Side-chain swaps in a minibinder against ComJ

The target is the putative competence protein ComJ from Neisseriaceae, possibly a single domain of it: MLSYRHAFHAGNHADMLKHFTLFLVLQYFNRKDKPYWYIDTHGGAGVYNLEGSEAQKVGEYRQGIALLRQAQNLPAELSDFAAHIQKILPSPELYCGSPWLAQSLTRVGDKLRLFELHPADFVHLQNNMGEAGLGKRGQVLREDGYKGLISLLPPPPRRAAVLIDPPYEENRTTGV

The starting binder has 79 residues: MPPPDFFPQKNFKSLIYIYLDDDDDDDEIVFSIGVNEDGGPVLIFDSVDDDDDDDDDDDKAFVDRIEKAFEELAEFLRQ

Predicted starting complex, target first:
Amino acid sequence: MLSYRHAFHAGNHADMLKHFTLFLVLQYFNRKDKPYWYIDTHGGAGVYNLEGSEAQKVGEYRQGIALLRQAQNLPAELSDFAAHIQKILPSPELYCGSPWLAQSLTRVGDKLRLFELHPADFVHLQNNMGEAGLGKRGQVLREDGYKGLISLLPPPPRRAAVLIDPPYEENRTTGV
Amino acid sequence: MPPPDFFPQKNFKSLIYIYLDDDDDDDEIVFSIGVNEDGGPVLIFDSVDDDDDDDDDDDKAFVDRIEKAFEELAEFLRQ
């Protein structure tokens, strides 16, 4: 069975645009000291390996993250984004998903609530976010992200950034 | 505050919902990232609490910044 998971598309055009937008949004939240919650309804695995078999089969990262890594004379905001995603992981073959990007931008007073219902991706997300050392501010939840989101709003500080990034082309029948 | 309608429209891939609580003002900003008819990326802005107030100039400037930055990255990726 082929799954339309984030691992196949890590670092492509859409992923770059999504993460750049999120990067700017969270920087905007950070202009005020008041805490906020980051809520991710479809967190995926959190961190991806661009040399993994899924990413290599598609090769889409060659037209996304790889271009940004090689570019010179980027506009300032793009240059800042490219530098940030380069520094938040220890190796160039790794690429952040939205949970890892958010943990790198949110502050000690901010909270993360990350949903993933897919069993394998949930285990990966849990393990990857454990490496971030978030303590009580971060929770990885194996629950329907839409139901989880509704149960969390409004968060106590009444400030939230919510990413809804579902797999659009999921297989409608189980098994192939 | 229950979220009204979070499900993406037919051609959306991602939605970033921003909830900013201020004194007497609840600001909700939605950015929708999708694909236009030509297969190119598109960003759509929507404001829930909107239309008559100069007091949200920082939010307006922020939205303008996001839209400009999104287009710059989209153009860069179009090689």
């Amino acid at each position: 069975m082929l799954s339309y998971r984030h691992a196949f598309h890590a670092g492509n055009h859409a992923d770059m645009l999504k993460h750049f937008t999120l990067f700017l949004v969270l920087q905007y939240f950070n202009r005020k000291d008041k805490p906020y919650w980051y809520i991710d309804t479809h967190g995926g695995a959190g961190v991806y390996n661009l040399e993994g078999s899924e990413a290599q089969k598609v090769g889409e990262y060659r037209q996304g993250i790889a271009l940004l890594r090689q570019a010179q004379n980027l506009p300032a905001e793009l240059s800042d984004f490219a530098a940030h995603i380069q520094k938040i992981l220890p190796s160039p073959e790794l690429y952040c998903g939205s949970p890892w990007l958010a943990q790198s931008l949110t502050r000690v007073g901010d909270k993360l609530r990350l949903f993933e219902l897919h069993p394998a991706d949930f285990v990966h997300l849990q393990n990857n976010m454990g490496e971030a050392g978030l303590g009580k501010r971060g929770q990885v939840l194996r629950e329907d992200g839409y139901k989880g989101l509704i149960s969390l709003l409004p968060p106590p500080p009444r400030r939230a950034a919510v990413l809804i990034d579902p797999p659009y082309e999921e297989n409608r029948t189980t098994g192939v | 505050m229950p979220p009204p309608d979070f499900f993406p429209q037919k051609n959306f891939k991602s939605l970033i919902y921003i909830y900013l609580d201020d004194d007497d003002d609840d600001d909700e900003i939605v950015f929708s990232i999708g694909v236009n008819e030509d297969g190119g990326p598109v960003l759509i802005f929507d404001s829930v609490d909107d239309d008559d107030d100069d007091d949200d100039d920082d939010d307006k400037a922020f939205v303008d910044r996001i839209e400009k930055a999104f287009e710059e990255l989209a153009e860069f990726l179009r090689q």

The site combines a strand with a helical face. The binder's first strand pairs with the target backbone from Arg158 to Ile164, while its helix lies across target Leu17, Phe20, Leu24 and Tyr28. All structures and outcomes here are computed, with binding judged from modelled interfaces rather than measured. Each step alters the incumbent, the best design so far, and swaps always name binder residues.

Step 1. Leu15Ala+Tyr19Arg changes the first strand, where Leu15 pairs with target Ile164 and Tyr19 rests on target Pro154 and Arg158. Scoring suggests essentially unchanged binding, and the starting design stays. Both positions keep their backbone hydrogen bonds, although Arg19 brings a like charge near target Arg158. Strand pairing needs no particular side chain, which may explain the tolerance.

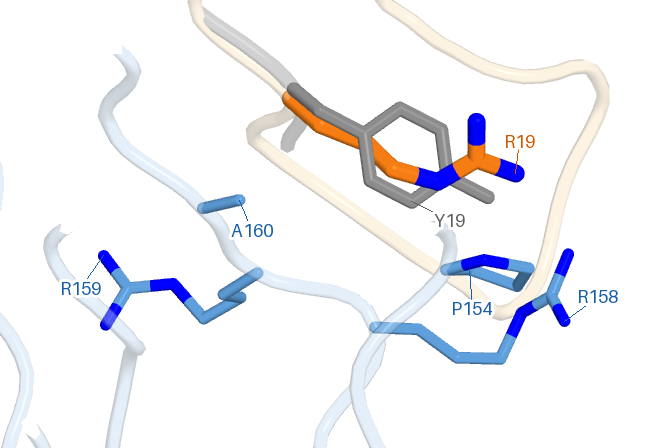
Tyr19Arg beside target Pro154, Arg158 and Ala160, with the old side chain gray, the new one orange and target residues blue. Each close-up shows one of several predicted models, with close polar atoms joined by dashes; some don't hold up in repeat predictions, and the text doesn't count them.

Step 2. Lys10Tyr+Tyr19Trp replaces a loop lysine with no lasting target contact and the tyrosine that hydrogen-bonds to target Arg158. The modelled binder is likely on par with the incumbent and is not retained. Trp19 lies against target Leu153 and still pairs with Ala160, so new hydrophobic packing may offset the lost contacts.

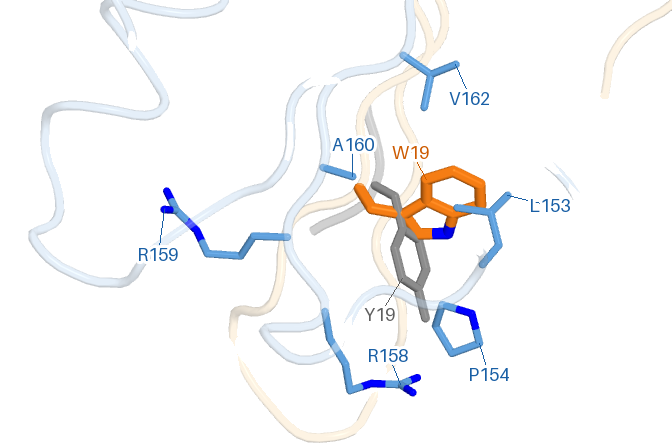
Tyr19Trp with target Leu153, Pro154, Arg158 and Ala160.

Step 3. Ile16Lys+Ala69Met alters a strand residue nestled among target Thr21, Leu22 and Leu163, and a helix residue facing target Phe20. Against the incumbent, predicted binding is worse. The binder shifts, and although Met69 adds target Leu24 and Glu77, Lys16 only grazes Ile164. The cost of placing a charge in a largely nonpolar pocket is a plausible cause, but the bulkier methionine may contribute.

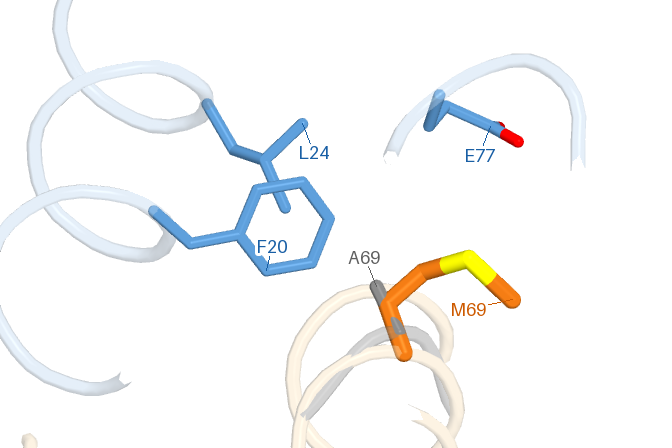
Ala69Met with target Phe20, Leu24 and Glu77.

Step 4. Leu15His+Leu77Met replaces the strand partner of target Ile164 and a helix leucine touching target His13 and Met16. Scoring suggests about the same binding, so the incumbent stands. His15 preserves the strand pairing, and Met77 keeps both packing partners while losing a backbone hydrogen bond to target His13. Methionine appears to be an adequate hydrophobic substitute here.

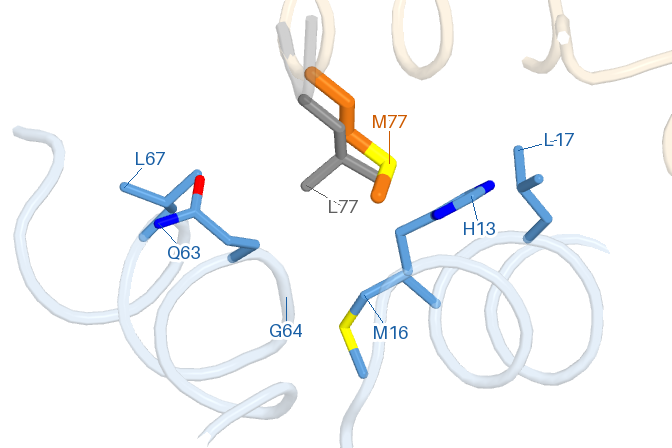
Leu77Met with target His13, Met16 and Leu17.

Step 5. Phe31Tyr+Phe62Tyr adds a hydroxyl to two rings: Phe31, on the second strand, brushes target Val25, and Phe62, on the helix, covers target Val25 and Tyr28. The result is predicted to be a far poorer binder than the incumbent. No reliable placement emerges, so contacts cannot explain it. Burying polar hydroxyls may be costly.

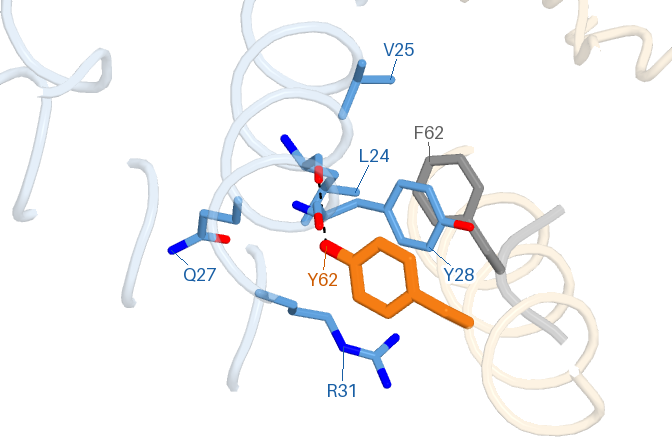
Phe62Tyr with target Leu24, Val25 and Tyr28.

Step 6. Phe6Ile+Leu77Asn changes a loop ring resting on target Leu149 and Ile164, and the leucine against target His13 and Met16. Relative to the incumbent, computed binding is far worse. The pose moves, leaving Ile6 just within reach of target Ile164 and Asn77 skimming Ala10. Lost hydrophobic packing at both ends of the binder probably matters, in unknown proportions.

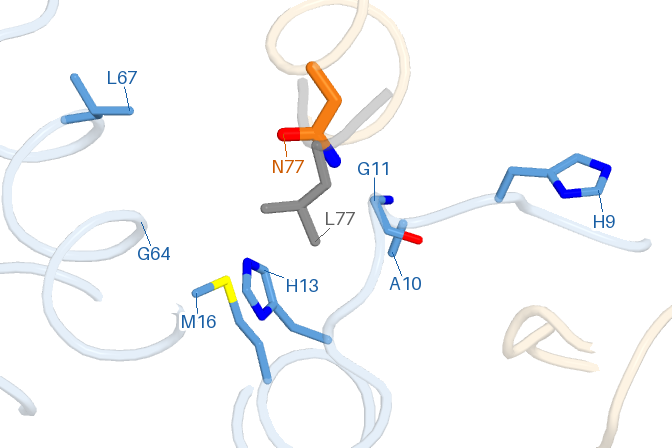
Leu77Asn with target Ala10, His13 and Met16.

Step 7. Phe31Met+Phe62Tyr returns to the ring that brushes target Val25 and the ring that covers Val25 and Tyr28. Scoring suggests poorer binding. Met31 now packs against target Val25, while Tyr62 leaves that residue, keeps Tyr28 and hydrogen-bonds to the target Leu24 backbone. The new bond may not repay the cost of stripping water from the hydroxyl, though neither swap is tested alone.

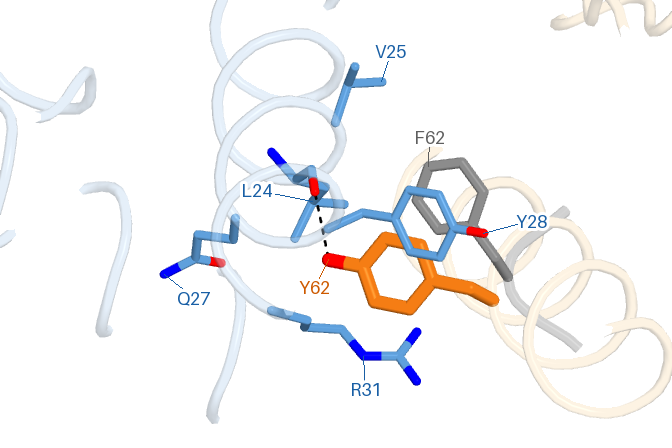
Phe62Tyr with target Leu24, Val25 and Tyr28.

Step 8. Lys13Ile+Leu15Ile changes the first strand, where Lys13 lightly touches target Ile164, Asp165 and Pro166, and Leu15 pairs with Ile164. The design is predicted to be a better binder and becomes the incumbent, carrying both swaps forward. Contacts at these positions are unchanged and do not explain the gain. Beta-branched isoleucine favors strands, so it may steady the pairing edge.

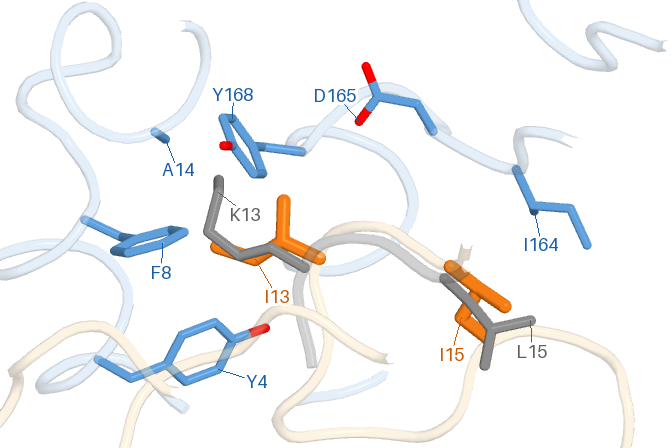
Lys13Ile+Leu15Ile with target Ile164, Asp165 and Tyr168.

Step 9. Tyr19Trp+Phe62Tyr alters the ring on target Pro154 and Arg158 and the ring on target Val25 and Tyr28. Against the new incumbent, the prediction is worse. Trp19 moves to target Leu153 and Ala160, while Tyr62 keeps both partners. Since Tyr19Trp is tolerated in step 2 and every pair containing Phe62Tyr fares poorly, the added hydroxyl is the likelier cause.

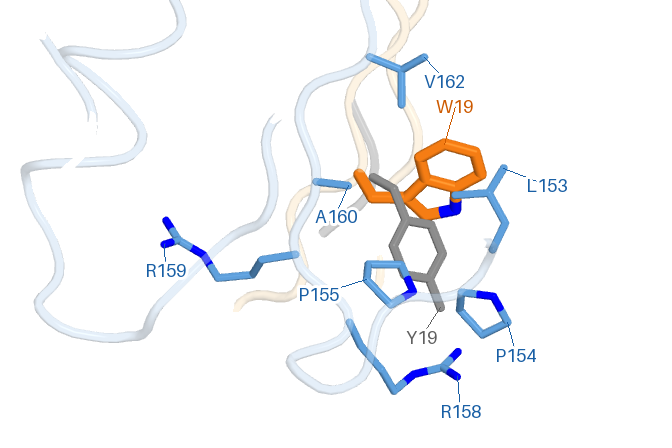
Tyr19Trp with target Leu153, Pro154, Arg158 and Ala160.

Step 10. Phe12Arg+Ile33Val replaces a loop ring that scarcely reaches target Asn171 and trims a second-strand residue lying on target Lys18. Scoring suggests better binding, and both swaps join the incumbent. In a shifted pose, Arg12 hydrogen-bonds to target His6 and forms a salt bridge with Asp165, despite the like charge of nearby Lys18. Val33 touches target Leu17 and Lys18. The polar links, the adjusted packing or both may account for the gain.

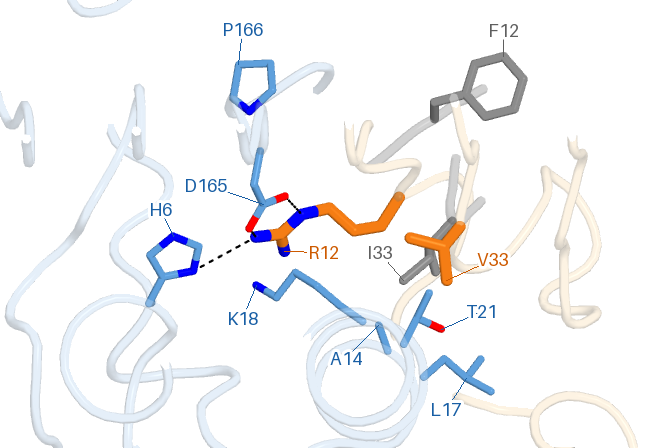
Phe12Arg+Ile33Val with target His6, Leu17, Lys18 and Asp165, the old binder laid onto the new pose.

Step 11. Asp21Glu+Gly40Ile lengthens the acid that holds target Arg158 by backbone pairing and a salt bridge, and replaces a loop glycine without a steady target partner. The modelled binder is likely far poorer than the incumbent. Glu21 keeps those links and Ile40 finds no partner, but the pose shifts and binder Arg12 loses its bridge to target Asp165. The loop may need glycine's flexibility, or the longer acid may displace the strand.

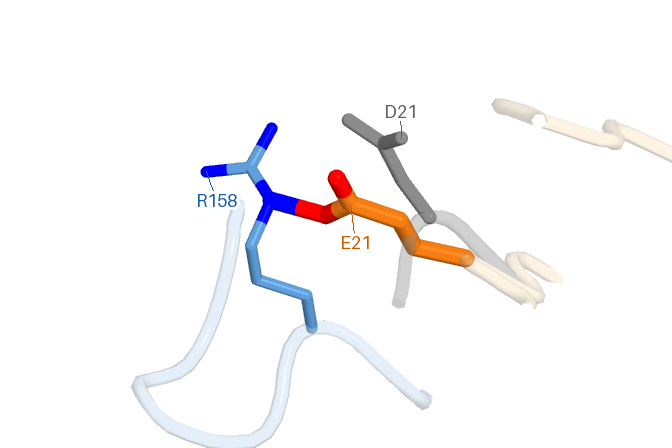
Asp21Glu with target Arg158.

Step 12. Asp24Tyr+Asp59Ile removes two acids, one in a loop without stable target contact and one on the helix, hydrogen-bonded to target Tyr28. Predicted binding is about equivalent, and the incumbent remains. Tyr24 stays unengaged, while Ile59 packs against target Tyr28. That residue offers both a hydroxyl and a ring, so it may accept either kind of partner.

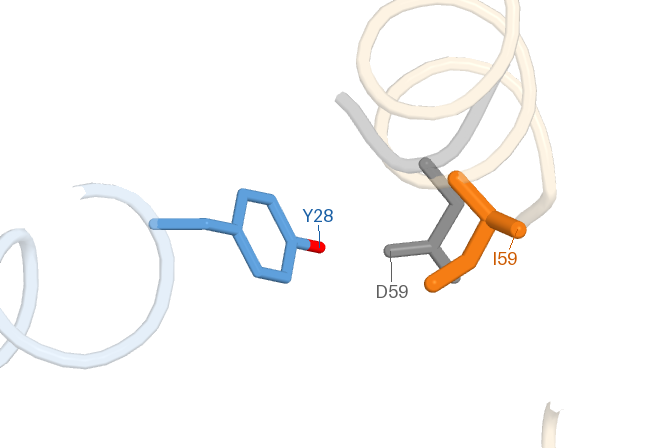
Asp59Ile with target Tyr28.

Step 13. Leu20Glu+Ile29Val changes a first-strand leucine resting on target Phe29 and a second-strand isoleucine with no regular target contact. Scoring suggests much poorer binding. The binder shifts, and Glu20 leaves the ring for salt bridges with target Lys32 and Arg159. These probably make a poor trade for hydrophobic packing, although binder Val29, still off the interface, could also loosen the fold.

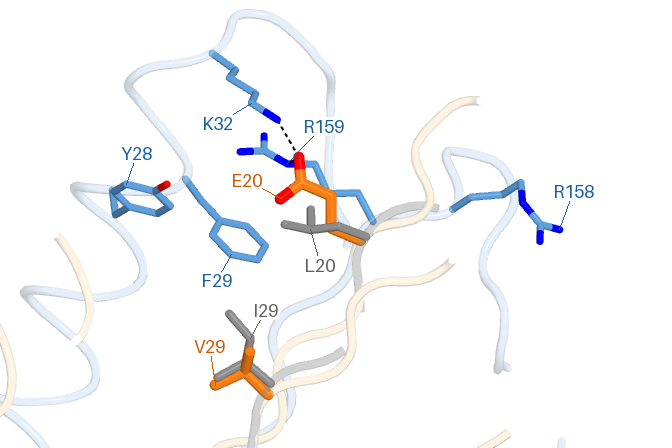
Leu20Glu+Ile29Val with target Phe29, Lys32 and Arg159.

Step 14. Arg12Leu+Arg65Glu replaces the loop arginine linked to target His6 and Asp165, and a helix arginine linked to target Gln27 and Glu77. This is expected to be a poorer binder than the incumbent. Leu12 holds no target residue, and Glu65 bridges to target Arg31 but sits near the negative Glu77. Losing charge complementarity at two target acids is the likely reason.

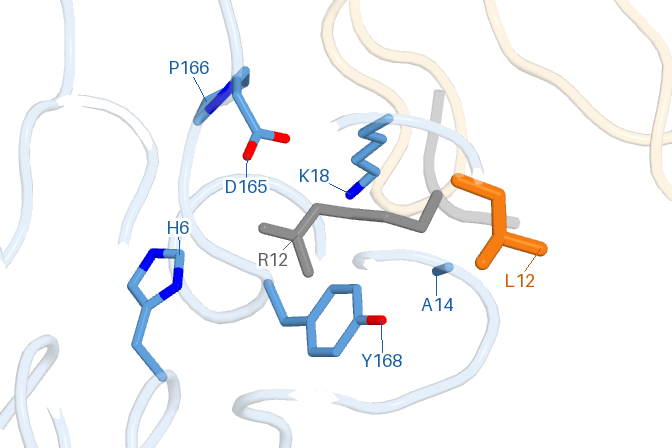
Arg12Leu with target His6, Lys18 and Asp165.

Step 15. Phe62Ala+Leu73Met alters the helix, where Phe62 covers target Val25 and Tyr28 and Leu73 sits among target Met16, Leu17, Phe20 and Leu78. Compared with the incumbent, predicted binding is far worse. The pose shifts, Ala62 retains only target Tyr28, and Met73 exchanges target Met16 for Leu68 and Phe81. Since the methionine stays well packed, the gap left by the ring seems the likelier cause.

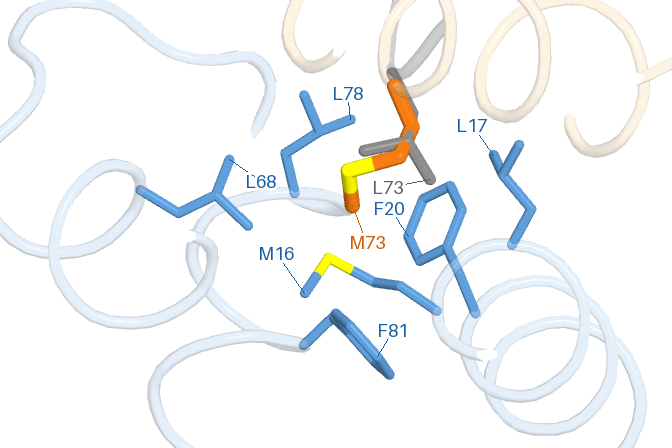
Leu73Met with target Met16, Leu17, Phe20, Leu68, Leu78 and Phe81.

Step 16. Pro8Lys+Val35Gln changes two loop residues, a proline grazing target His13 and Glu60 and a valine against target Ala14. Scoring suggests far poorer binding. Neither replacement keeps a steady contact, and binder Arg12 loses its salt bridge to target Asp165. A looser loop, the loss of a small hydrophobic contact or both could be responsible.

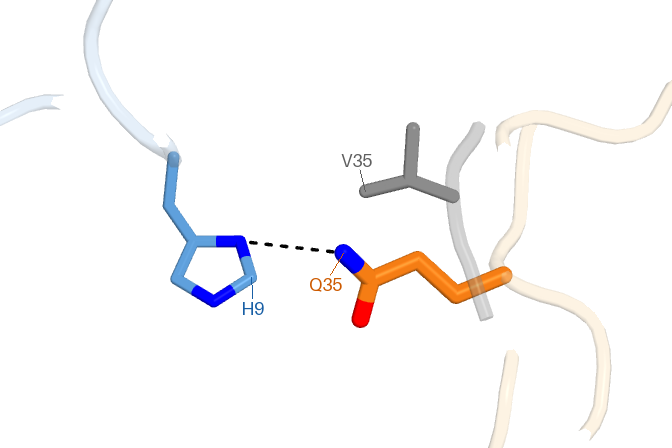
Val35Gln with target His9, the old binder laid onto the new pose.

Step 17. Asn11Val+Pro41Leu replaces a loop asparagine with no settled target partner and a loop proline just touching target Leu17. The modelled binder is likely much poorer than the incumbent. Neither new residue engages the target, and packing elsewhere against target His9, Val25 and Ile164 is reduced. The effect looks indirect, perhaps because asparagine and proline support turns that their replacements do not.

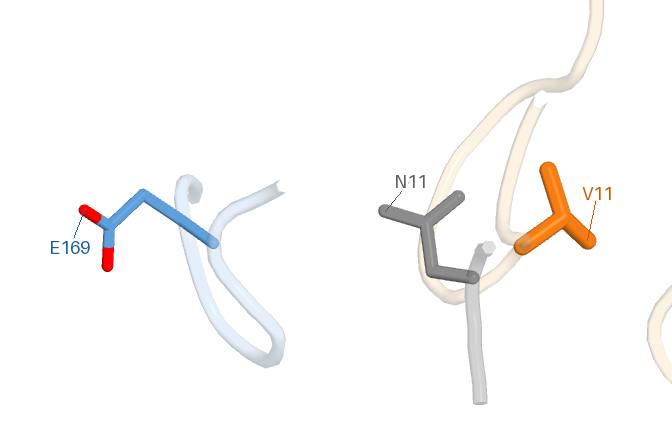
Asn11Val with target Glu169.

Step 18. Asp21Tyr+Asp58Ile replaces the acid paired with target Arg158 and a helix acid at the fringe of target Tyr28 and Arg31. Against the incumbent, computed binding is worse. Tyr21 still leans on target Arg158 but loses both the salt bridge and the backbone hydrogen bond, and Ile58 makes no lasting contact. Weaker anchoring at the strand's end is a plausible explanation.

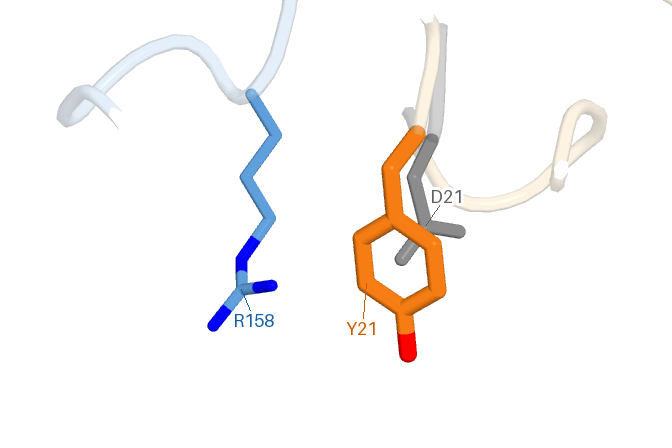
Asp21Tyr with target Arg158.

The best design is the incumbent from step 10, carrying Phe12Arg+Lys13Ile+Leu15Ile+Ile33Val. It is predicted to bind far better than the start, with a confidently modelled interface.

Its sequence is: MPPPDFFPQKNRISIIYIYLDDDDDDDEIVFSVGVNEDGGPVLIFDSVDDDDDDDDDDDKAFVDRIEKAFEELAEFLRQ

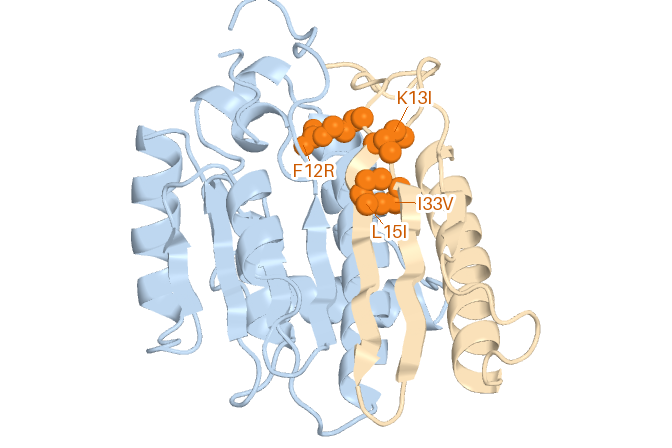
The whole final complex, with the target pale blue, the binder pale orange and side chains that differ from the start as orange spheres.

The predictions favor a binder that pairs with the target strand through positions 15, 17, 19 and 21 and covers the helical face with hydrophobic side chains. Binder Ile16 fits against target Thr21 and Leu22, Leu20 against Phe29, and Phe62 against Val25 and Tyr28, while binder Leu73 and Leu77 cover target Met16 and Leu17. Positions 15 and 19 tolerate varied side chains, 59 accepts aspartate or isoleucine, and 77 accepts methionine. Ile13 with Ile15, and Arg12 with Val33, are favored as pairs.

Around that core, the models favor complementary charges: binder Arg12 with target Asp165, Asp21 with target Arg158, and Arg65 with target Glu77. Although the swaps all come in pairs, the predictions argue against charge at 16 or 20, tyrosine or alanine at 62, a small polar residue at 77, and removal of those salt bridges. They also counsel care with binder loop residues Pro8, Asn11, Val35, Gly40 and Pro41, which touch the target little but may hold the interface in shape.